# A minibinder against a PP2C-like domain from Syntrophomonadaceae

The starting design was a 72-residue minibinder that used a helix and three strands to meet its target, a protein phosphatase 2C (PP2C)-like domain from Syntrophomonadaceae.

Target sequence: MKAFGITDIGLQRQKNEDAYLIDQDRNLFLVCDGMGGHKGGDVASRLAIDTVSRHFIYNNWSEVTGALQKAIEIANQVIWDTGRHNEGVREMGTTITAAVVSTEEIVVGHVGDSSLFIVRDNKIIKITKDHTLAEQMFKDGLLKAEEMRYNAFNHVLTRALGVESKVKIDLYHDKVQTGDWILLCSDGLTNLLENHEILAILSIQHEPQQAARDLISMALSRGGHDNITIVLLRL

Starting design: DDDDDDDDRRRRRLILRQIAEQYDEALAEYNKLKDDDDDDDDDARYFPVHDDDGDVIAIFIIHDDGTKVILR

The predicted pose of the binder on its target:
Amino acid sequence: MKAFGITDIGLQRQKNEDAYLIDQDRNLFLVCDGMGGHKGGDVASRLAIDTVSRHFIYNNWSEVTGALQKAIEIANQVIWDTGRHNEGVREMGTTITAAVVSTEEIVVGHVGDSSLFIVRDNKIIKITKDHTLAEQMFKDGLLKAEEMRYNAFNHVLTRALGVESKVKIDLYHDKVQTGDWILLCSDGLTNLLENHEILAILSIQHEPQQAARDLISMALSRGGHDNITIVLLRL
Amino acid sequence: DDDDDDDDRRRRRLILRQIAEQYDEALAEYNKLKDDDDDDDDDARYFPVHDDDGDVIAIFIIHDDGTKVILR
Repeated sequence: MKAFGITDIGLQRQKNEDAYLIDQDRNLFLVCDGMGGHKGGDVASRLAIDTVSRHFIYNNWSEVTGALQKAIEIANQVIWDTGRHNEGVREMGTTITAAVVSTEEIVVGHVGDSSLFIVRDNKIIKITKDHTLAEQMFKDGLLKAEEMRYNAFNHVLTRALGVESKVKIDLYHDKVQTGDWILLCSDGLTNLLENHEILAILSIQHEPQQAARDLISMALSRGGHDNITIVLLRL
Repeated sequence: DDDDDDDDRRRRRLILRQIAEQYDEALAEYNKLKDDDDDDDDDARYFPVHDDDGDVIAIFIIHDDGTKVILR
């Protein structure tokens, strides 16, 4: 398994509030997209990375789902408590998309609107569902699929770490195999590249580093409106 | 949620519509207050969402770098 991570401030933002982690010793991979104005977003995303990294502990694979859920719950509490006691970062929050990857399985923990995709056999599948007002409206039949991509409600988060004392974490479990791509990214990528464009790049590049750089380059060529973060795995 | 109760789904749809309908007003007010406030402090601003009875059913938290909604 080869892994590569990259983050880019983009062309319009003054700060990079994204963060990522590649921990191949524990097979743990994280992308966080921080928000909270002024100073809060980069504090929140970094706290999430550091807290999950410190508290994610498992002895065998059967423990991974519970361990990941617990580590993310602790991260939510740390960010929530810090925001309550420090006016400079009050109301800070972050997304988290976390993956724990073995040779045959993946466990995903997810809050917010960052994304995880699996690419296999020239198909791209988004594993995570966005915690946005648009996605909730789609689920409940108020939006059609064709109304989703450019909908303003995609920019309204319904869940984030640190916003409330408790958070509902989406947990996914799936099979993986040799030759799969696993892509974790912030919405700075997916707001500018469609799934078929991501697939096209991953179909012609075989190395994670060059593939990630090509994805970043395409997003920047399209305006680079937000921070852009990618963690890319080739199994 | 896979709730089979059609009344619960109708209540969620009504709540979501009310949130969506009040978002444009909240964002417009945020932008007006931001333009009138010439300090460098980028604090969050809070905008309650009301149902037809006047009860708060959600709160928008709006920053320059993102918006969150908390359901009540």

The binder's helix ran from Arg12 and Arg13, beside target Asp140, through Leu16, Ile19 and Ala20 on a largely hydrophobic surface, to Tyr23 on target Phe153 and Val156. Its third strand paired with the backbone of target Leu157 through Thr67 and Val69. Binder His63 and Asp65 lay by the target's Met35–Gly37 segment, and binder Tyr46 hydrogen-bonded to target Glu91.

All structures and binding changes described here are computational predictions, not observations. Each variant was compared with its parent, the best design up to that point.

## Arg12Ser/Arg13Lys/Ala44Ser

Predicted affinity was far lower. Ser12 replaced the salt bridge to target Asp140 with a hydrogen bond, and Lys13 lost the bonds to the backbone of target Asp140 and Gly141. Ser44 gained a hydrogen bond to target Glu91. The loosened hold around Asp140 probably contributed, though the mutations were not separated here.

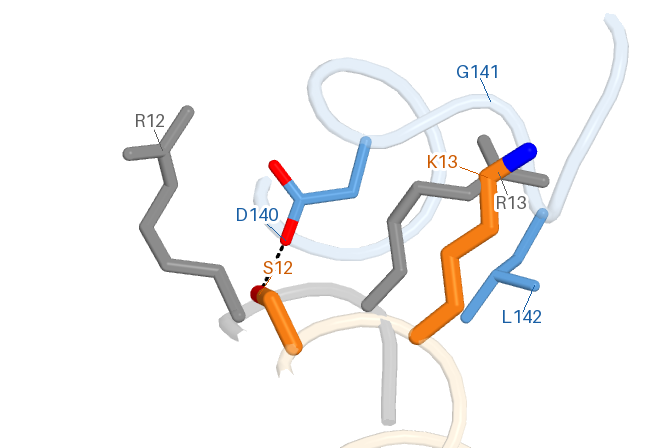
Arg13Lys and Arg12Ser, with old side chains in gray, new ones in orange, and target Asp140, Gly141 and Leu142 in blue. Dashes in these pictures mark polar contacts in a single prediction; the description keeps to bonds found in a majority of the models.

## Arg17Tyr

This variant was expected to be a weaker binder. Arg17, on the binder's helix, had rested against target Leu142, which tyrosine only grazed. A flexible aliphatic stem may reach that leucine more easily than a rigid ring.

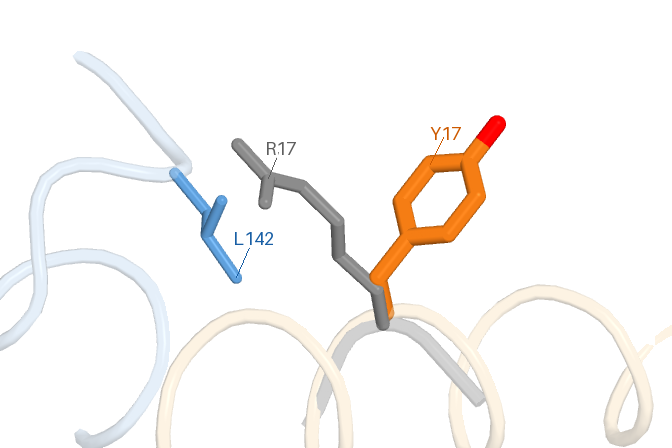
Arg17Tyr beside target Leu142.

## Tyr23Lys

Lysine lowered predicted affinity sharply. The parent's tyrosine had covered target Phe153 and Val156, and without it the binder could not be placed reliably. A charged, flexible side chain was probably a poor match for this hydrophobic patch.

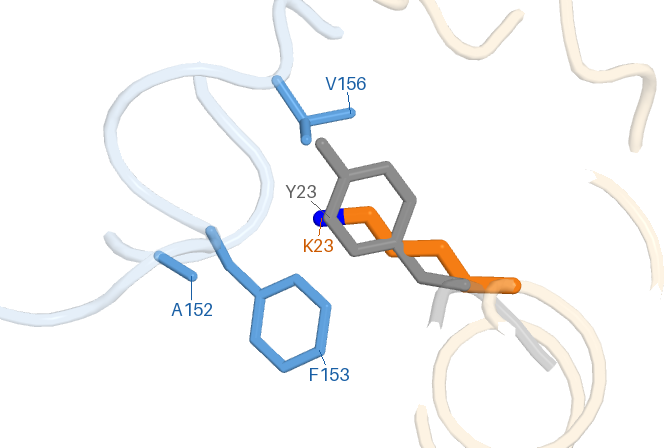
Tyr23Lys with target Ala152, Phe153 and Val156.

## Asp42Phe/Phe60Asn/Lys68Arg

The combination was expected to be a much weaker binder. In the parent, Asp42 touched target Gly37 and His38, Phe60 lay on target Val156, and Lys68 reached target Met35, Glu91, Leu157 and Val163. The variant had no dependable bound arrangement, so the loss could not be traced to any one mutation.

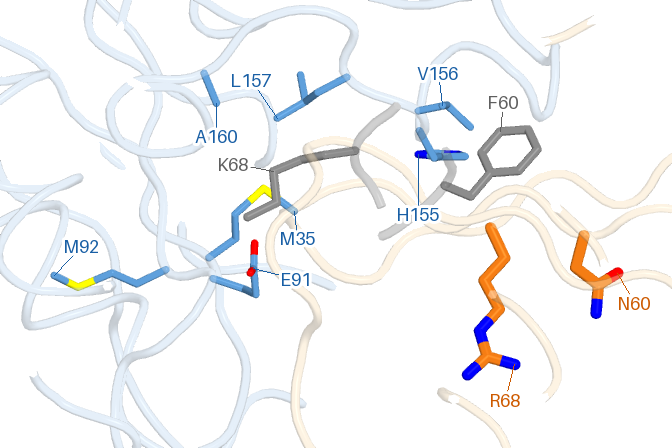
Lys68Arg and Phe60Asn laid onto the parent's pose, near target Met35, Glu91, Val156 and Leu157.

## Arg12Gly

Predicted affinity was lower. Glycine removed the salt bridge to target Asp140, and binder Arg13 lost its hydrogen bond to the same residue's backbone. This suggested that the charge pair was useful, although glycine may also have destabilized the helix.

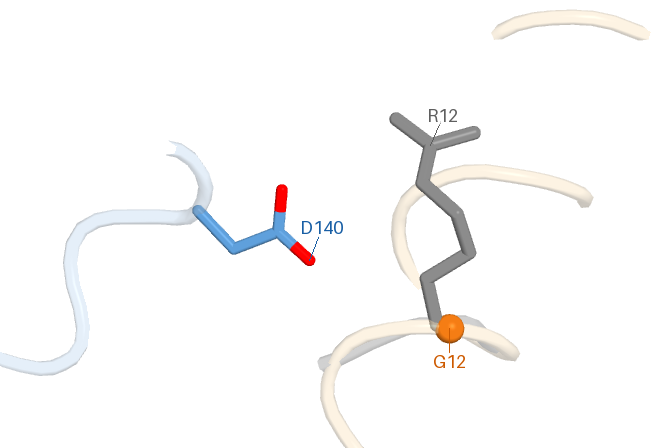
Arg12Gly opposite target Asp140.

## Asp65Ser

Predicted affinity was about the same, and the parent was kept. Serine in this binder loop removed a negative charge near target Glu17 and preserved contact with target Met35. It still hydrogen-bonded to the target backbone at Gly36, but no longer at Gly37. Reduced repulsion may have balanced the lost bond.

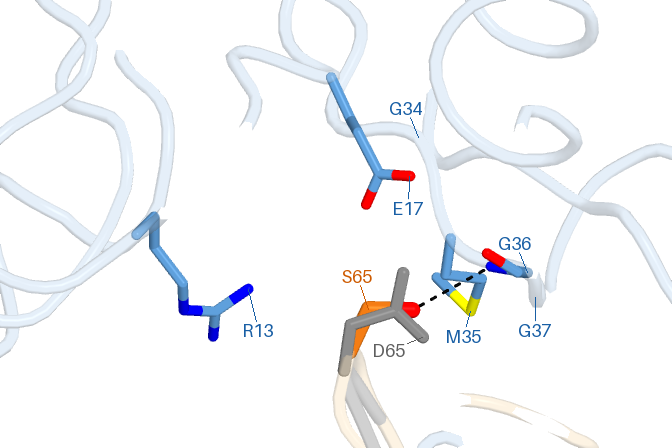
Asp65Ser among target Glu17, Met35, Gly36 and Gly37.

## Arg13His/Ala20Leu/Asp42Thr

Together these gave a much lower predicted affinity. His13 kept the hydrogen bond to the backbone of target Asp140 but lost the one to Gly141. Leu20 touched target Met137 and Phe153, as alanine had, while Thr42 made no lasting contact. These modest changes did not clearly explain so large a drop.

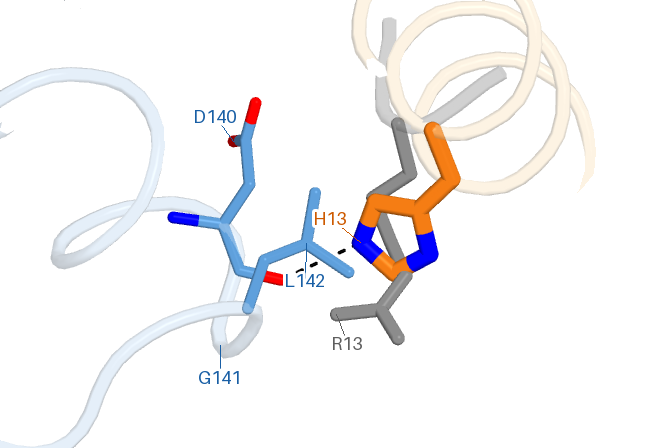
Arg13His beside target Asp140, Gly141 and Leu142.

## Leu16His/Asp65Ser/Ile70Trp

A far weaker binder was predicted, and its position on the target was uncertain. Leu16 had nestled among target Gln136, Met137, Asp140 and Leu142, and binder Ile70 against target Val163 and Glu164. Since Asp65Ser alone was neutral, suspicion fell on the polar histidine in a mostly hydrophobic site, the bulky tryptophan, or both.

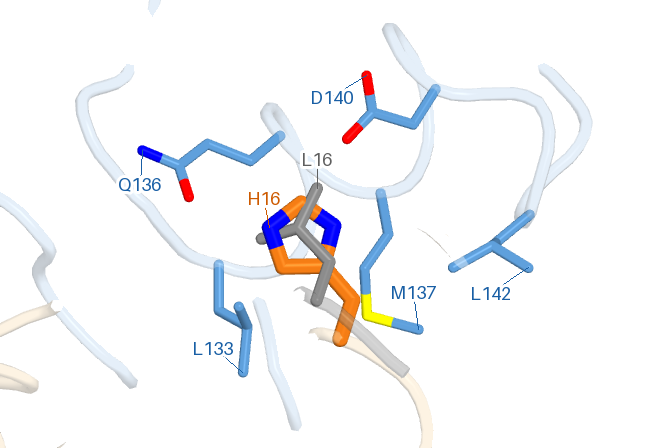
Leu16His with target Leu133, Gln136, Met137, Asp140 and Leu142.

## Tyr23Leu/Asp42His/Asp65Arg

Predicted affinity was essentially unchanged, so these mutations were not carried forward. Leu23 still covered target Phe153 and Val156, suggesting that an aliphatic side chain could serve there. Arg65 formed a salt bridge with target Glu17 but approached the like charge of the target's Arg13. His42 only brushed target Gly37. Elsewhere, binder Asp41 engaged target His38 and binder Phe60 left target Val156, so gains and losses may have cancelled.

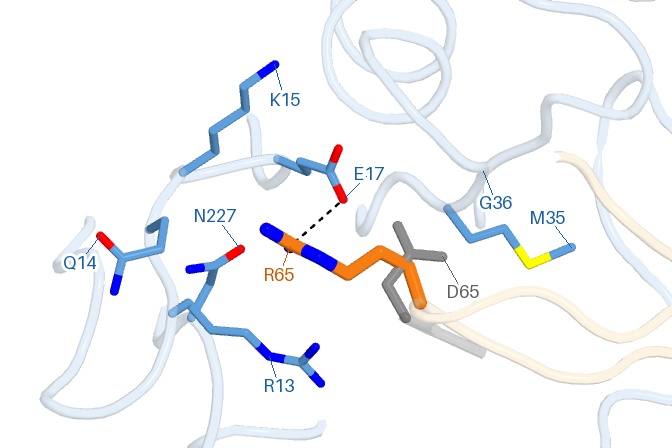
Asp65Arg near target Arg13, Glu17, Met35 and Gly36.

## Tyr23Asn

With asparagine, predicted affinity was far lower. No trustworthy binding geometry emerged once the ring on target Phe153 and Val156 was gone. Taken with the lysine and leucine variants, this pointed to a need for a sizeable hydrophobic side chain at binder position 23.

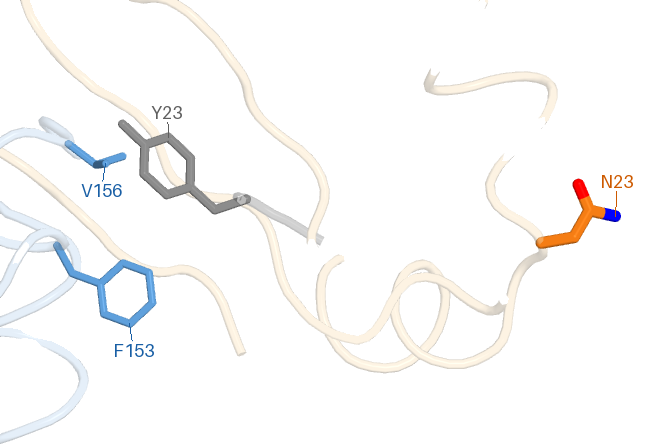
Tyr23Asn laid onto the parent's pose, beside target Phe153 and Val156.

## Thr67Phe

The mutation was expected to make a weaker binder. Phe67 kept the third strand's contact with target Val156 and its backbone bond to target Leu157. However, binder Phe60 came off Val156, Ala20 came off target Met137, and Asp65 lost its bond to target Gly37. Accommodating the ring may have disturbed the surrounding fit.

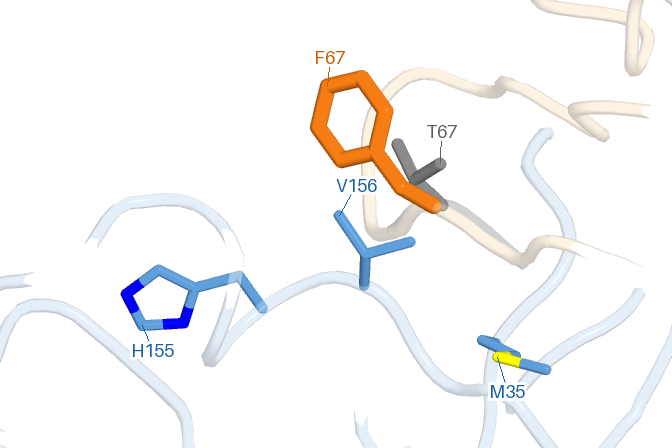
Thr67Phe with target Met35, His155 and Val156.

## Asp65Ala

Alanine gave a lower predicted affinity. It gave up the contact with target Met35 and the hydrogen bonds to the Gly36 and Gly37 backbone, and only skimmed target Arg13 and Glu17. Serine and arginine had each kept some polar interaction here, which may be why the variant with serine alone and the one carrying arginine fared better.

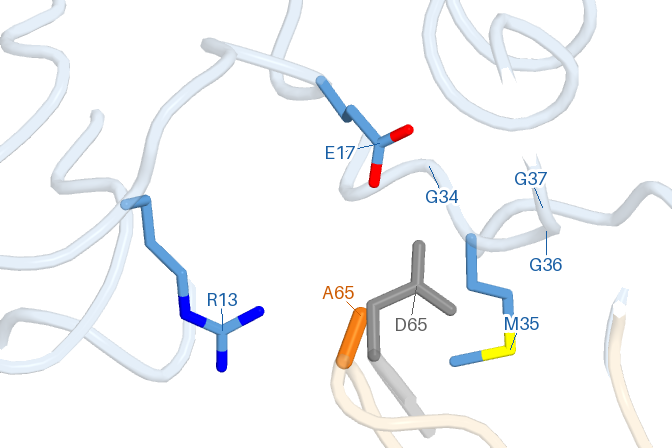
Asp65Ala near target Arg13, Glu17 and Gly34 through Gly37.

## Arg12Lys/Asp65Leu/Thr67Ile

Predicted affinity fell steeply. The parent's residues had supplied the salt bridge to target Asp140, the bonds to target Gly36 and Gly37, and contact with target Val156. Leucine, like alanine, cannot make side-chain hydrogen bonds, but the modelled complex was too uncertain to show which mutation mattered.

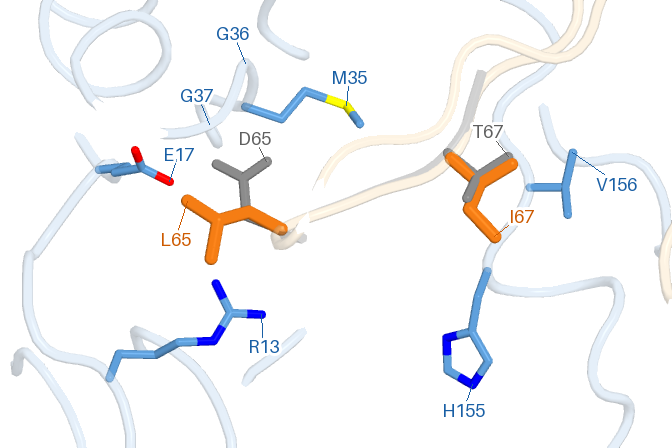
Asp65Leu and Thr67Ile laid onto the parent's pose, with target Glu17, Met35, Gly36, Gly37 and Val156.

## Ile70Asn

This variant was expected to bind about as well as the parent, which was retained. Asn70 stayed against target Glu164 but left Val163. Binder Lys68 traded target Met35 and Glu91 for Arg159, Ala160 and a salt bridge with Glu164, possibly compensating for the lost hydrophobic contact.

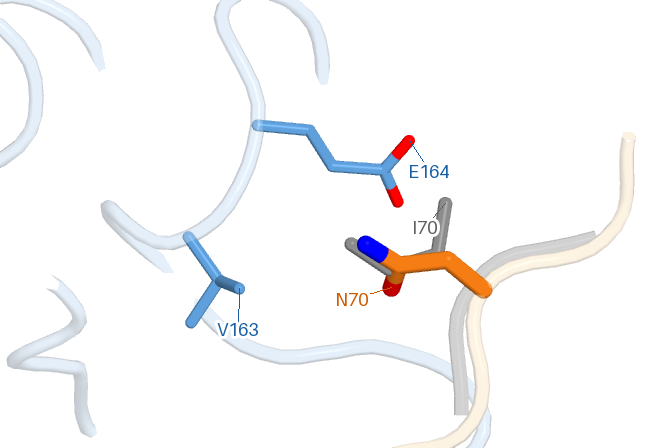
Ile70Asn beside target Val163 and Glu164.

## Arg13Lys

Predicted affinity hardly moved, and the parent stayed. Binder Lys13 kept contact with target Leu142 without arginine's hydrogen bonds to the Asp140 and Gly141 backbone. Those bonds therefore seemed dispensable, and this mutation alone could not account for the Arg12Ser/Arg13Lys/Ala44Ser result.

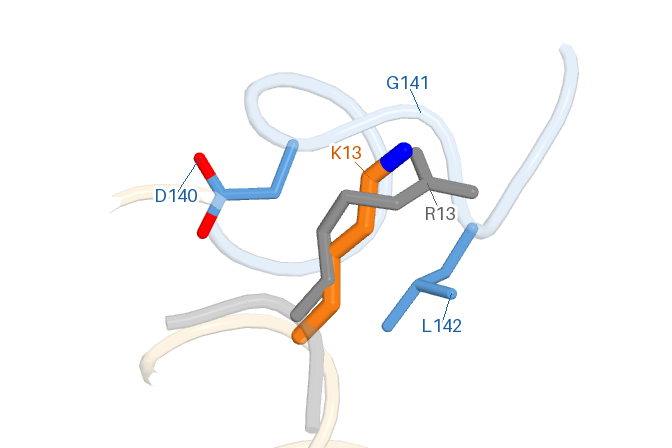
Arg13Lys with target Asp140, Gly141 and Leu142.

## Ile19Tyr/Asp42Pro/Ile70Thr

This combination was expected to be a far weaker binder. Tyr19 kept the helix's contact with target Leu133, but Pro42 let go of target Gly37 and His38, and Thr70 touched target Glu164 without reaching Val163. The binder also moved on the target, with Ala20 leaving target Met137, Ala44 leaving target Glu91, and Tyr46 losing its hydrogen bond to that glutamate. Because a polar residue had been tolerated at position 70, the bulkier tyrosine or the proline's constraint on the loop seemed the likelier cause, though neither was tested alone.

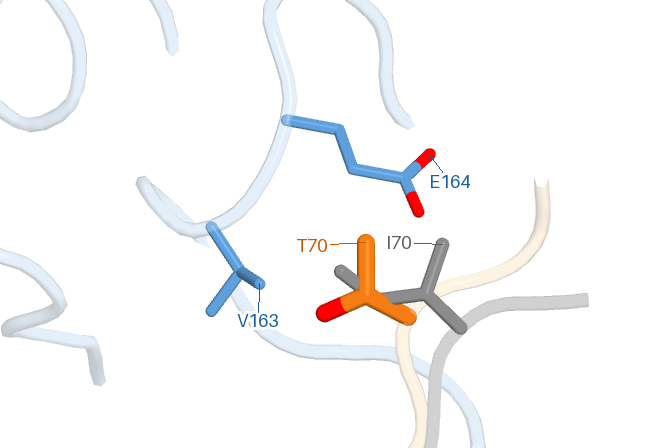
Ile70Thr beside target Val163 and Glu164.

## Lys68Ile

Predicted affinity was higher, and this variant became the parent. Lysine had touched target Met35, Leu157 and Val163 and bonded to the backbone of target Glu91. Isoleucine instead lay on target Val156 and paired with the Leu157 backbone.

Its neighbours changed partners too. Binder Thr67 took over target Met35 from Asp65, while Ile70 met target Val156 and Thr158 and also paired with Leu157. Positions 68 and 70 thus assumed the former roles of 67 and 69, suggesting that the strand had shifted register by one residue. A β-branched, hydrophobic side chain suits both a strand and a neighbouring valine, which may have outweighed losses such as binder Ala20's contact with target Met137.

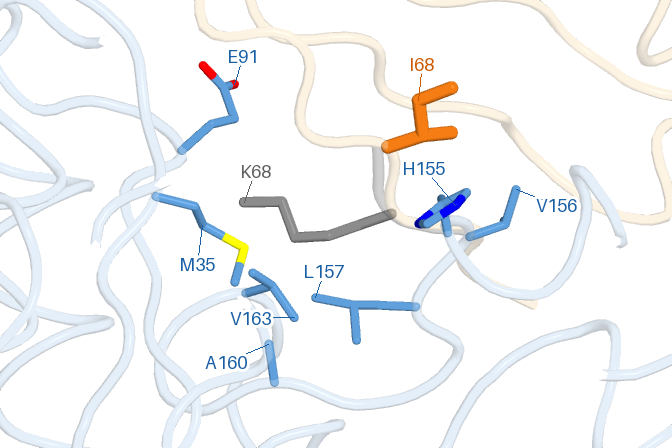
Lys68Ile with target Met35, Glu91, Val156, Leu157 and Val163.

## Asp3Asn/His63Phe/Ile70Leu

This variant was expected to be a stronger binder than its Lys68Ile parent, and all three mutations were kept. His63, on the binder's second strand, had touched target Gly36 and hydrogen-bonded to the backbone of target Glu91. Phenylalanine gave up that bond but settled against target Met35, Gly36, Glu91 and Met92. Leu70 preserved the backbone pairing with target Leu157 while losing isoleucine's contacts with Val156 and Thr158. Binder position 3 had no persistent contact before or after. An aromatic ring beside two methionines was a plausible source of the gain, but no variant isolated it.

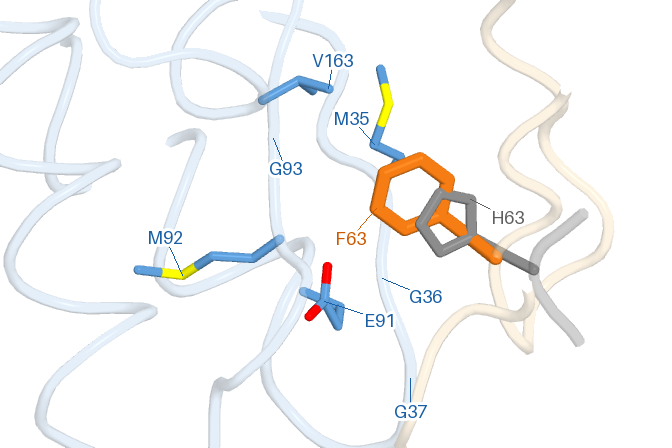
His63Phe among target Met35, Gly36, Glu91 and Met92.

## Asp3Asn/His63Phe/Lys68Ile/Ile70Leu in the final design

The best design overall carried these four mutations. Its predicted affinity was far higher than the starting design's, and its interface was modelled with confidence.

Final design: DDNDDDDDRRRRRLILRQIAEQYDEALAEYNKLKDDDDDDDDDARYFPVHDDDGDVIAIFIIFDDGTIVLLR

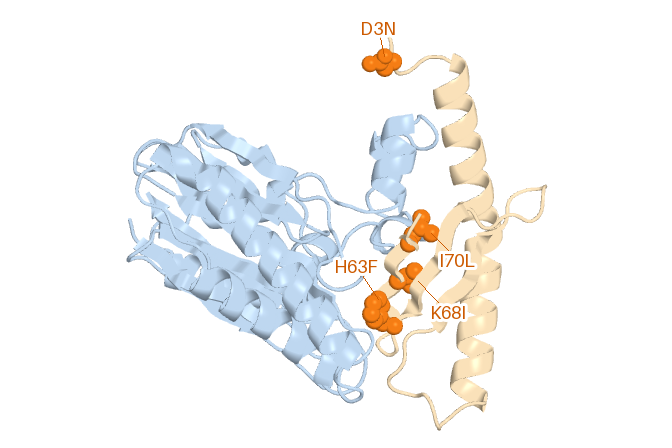
The whole final complex, with the target in pale blue, the binder in pale orange, and the side chains that differ from the start as orange spheres.

Along the binder's helix, the predictions favored Arg12 for its salt bridge to target Asp140 and a sizeable hydrophobic side chain at position 23 over target Phe153 and Val156, where lysine and asparagine were very costly. Leu16, Ile19 and Ala20 formed the nonpolar face between them and seemed worth keeping, although they were changed only in combinations. Binder position 13 tolerated lysine, while position 17 did better with arginine than with tyrosine.

In the strands, the predictions favored backbone pairing with target Leu157, with isoleucine at binder position 68 against target Val156. Phenylalanine at 63, by target Met35 and Met92, was supported as part of a combination. Binder Tyr46 on target Glu91 and binder Phe60 on target Val156 remained in the final interface. The loop at binder position 65 appeared to need a side chain capable of a hydrogen bond or salt bridge, and the predictions argued against a nonpolar residue there or, at least in the starting register, a bulky ring at position 67.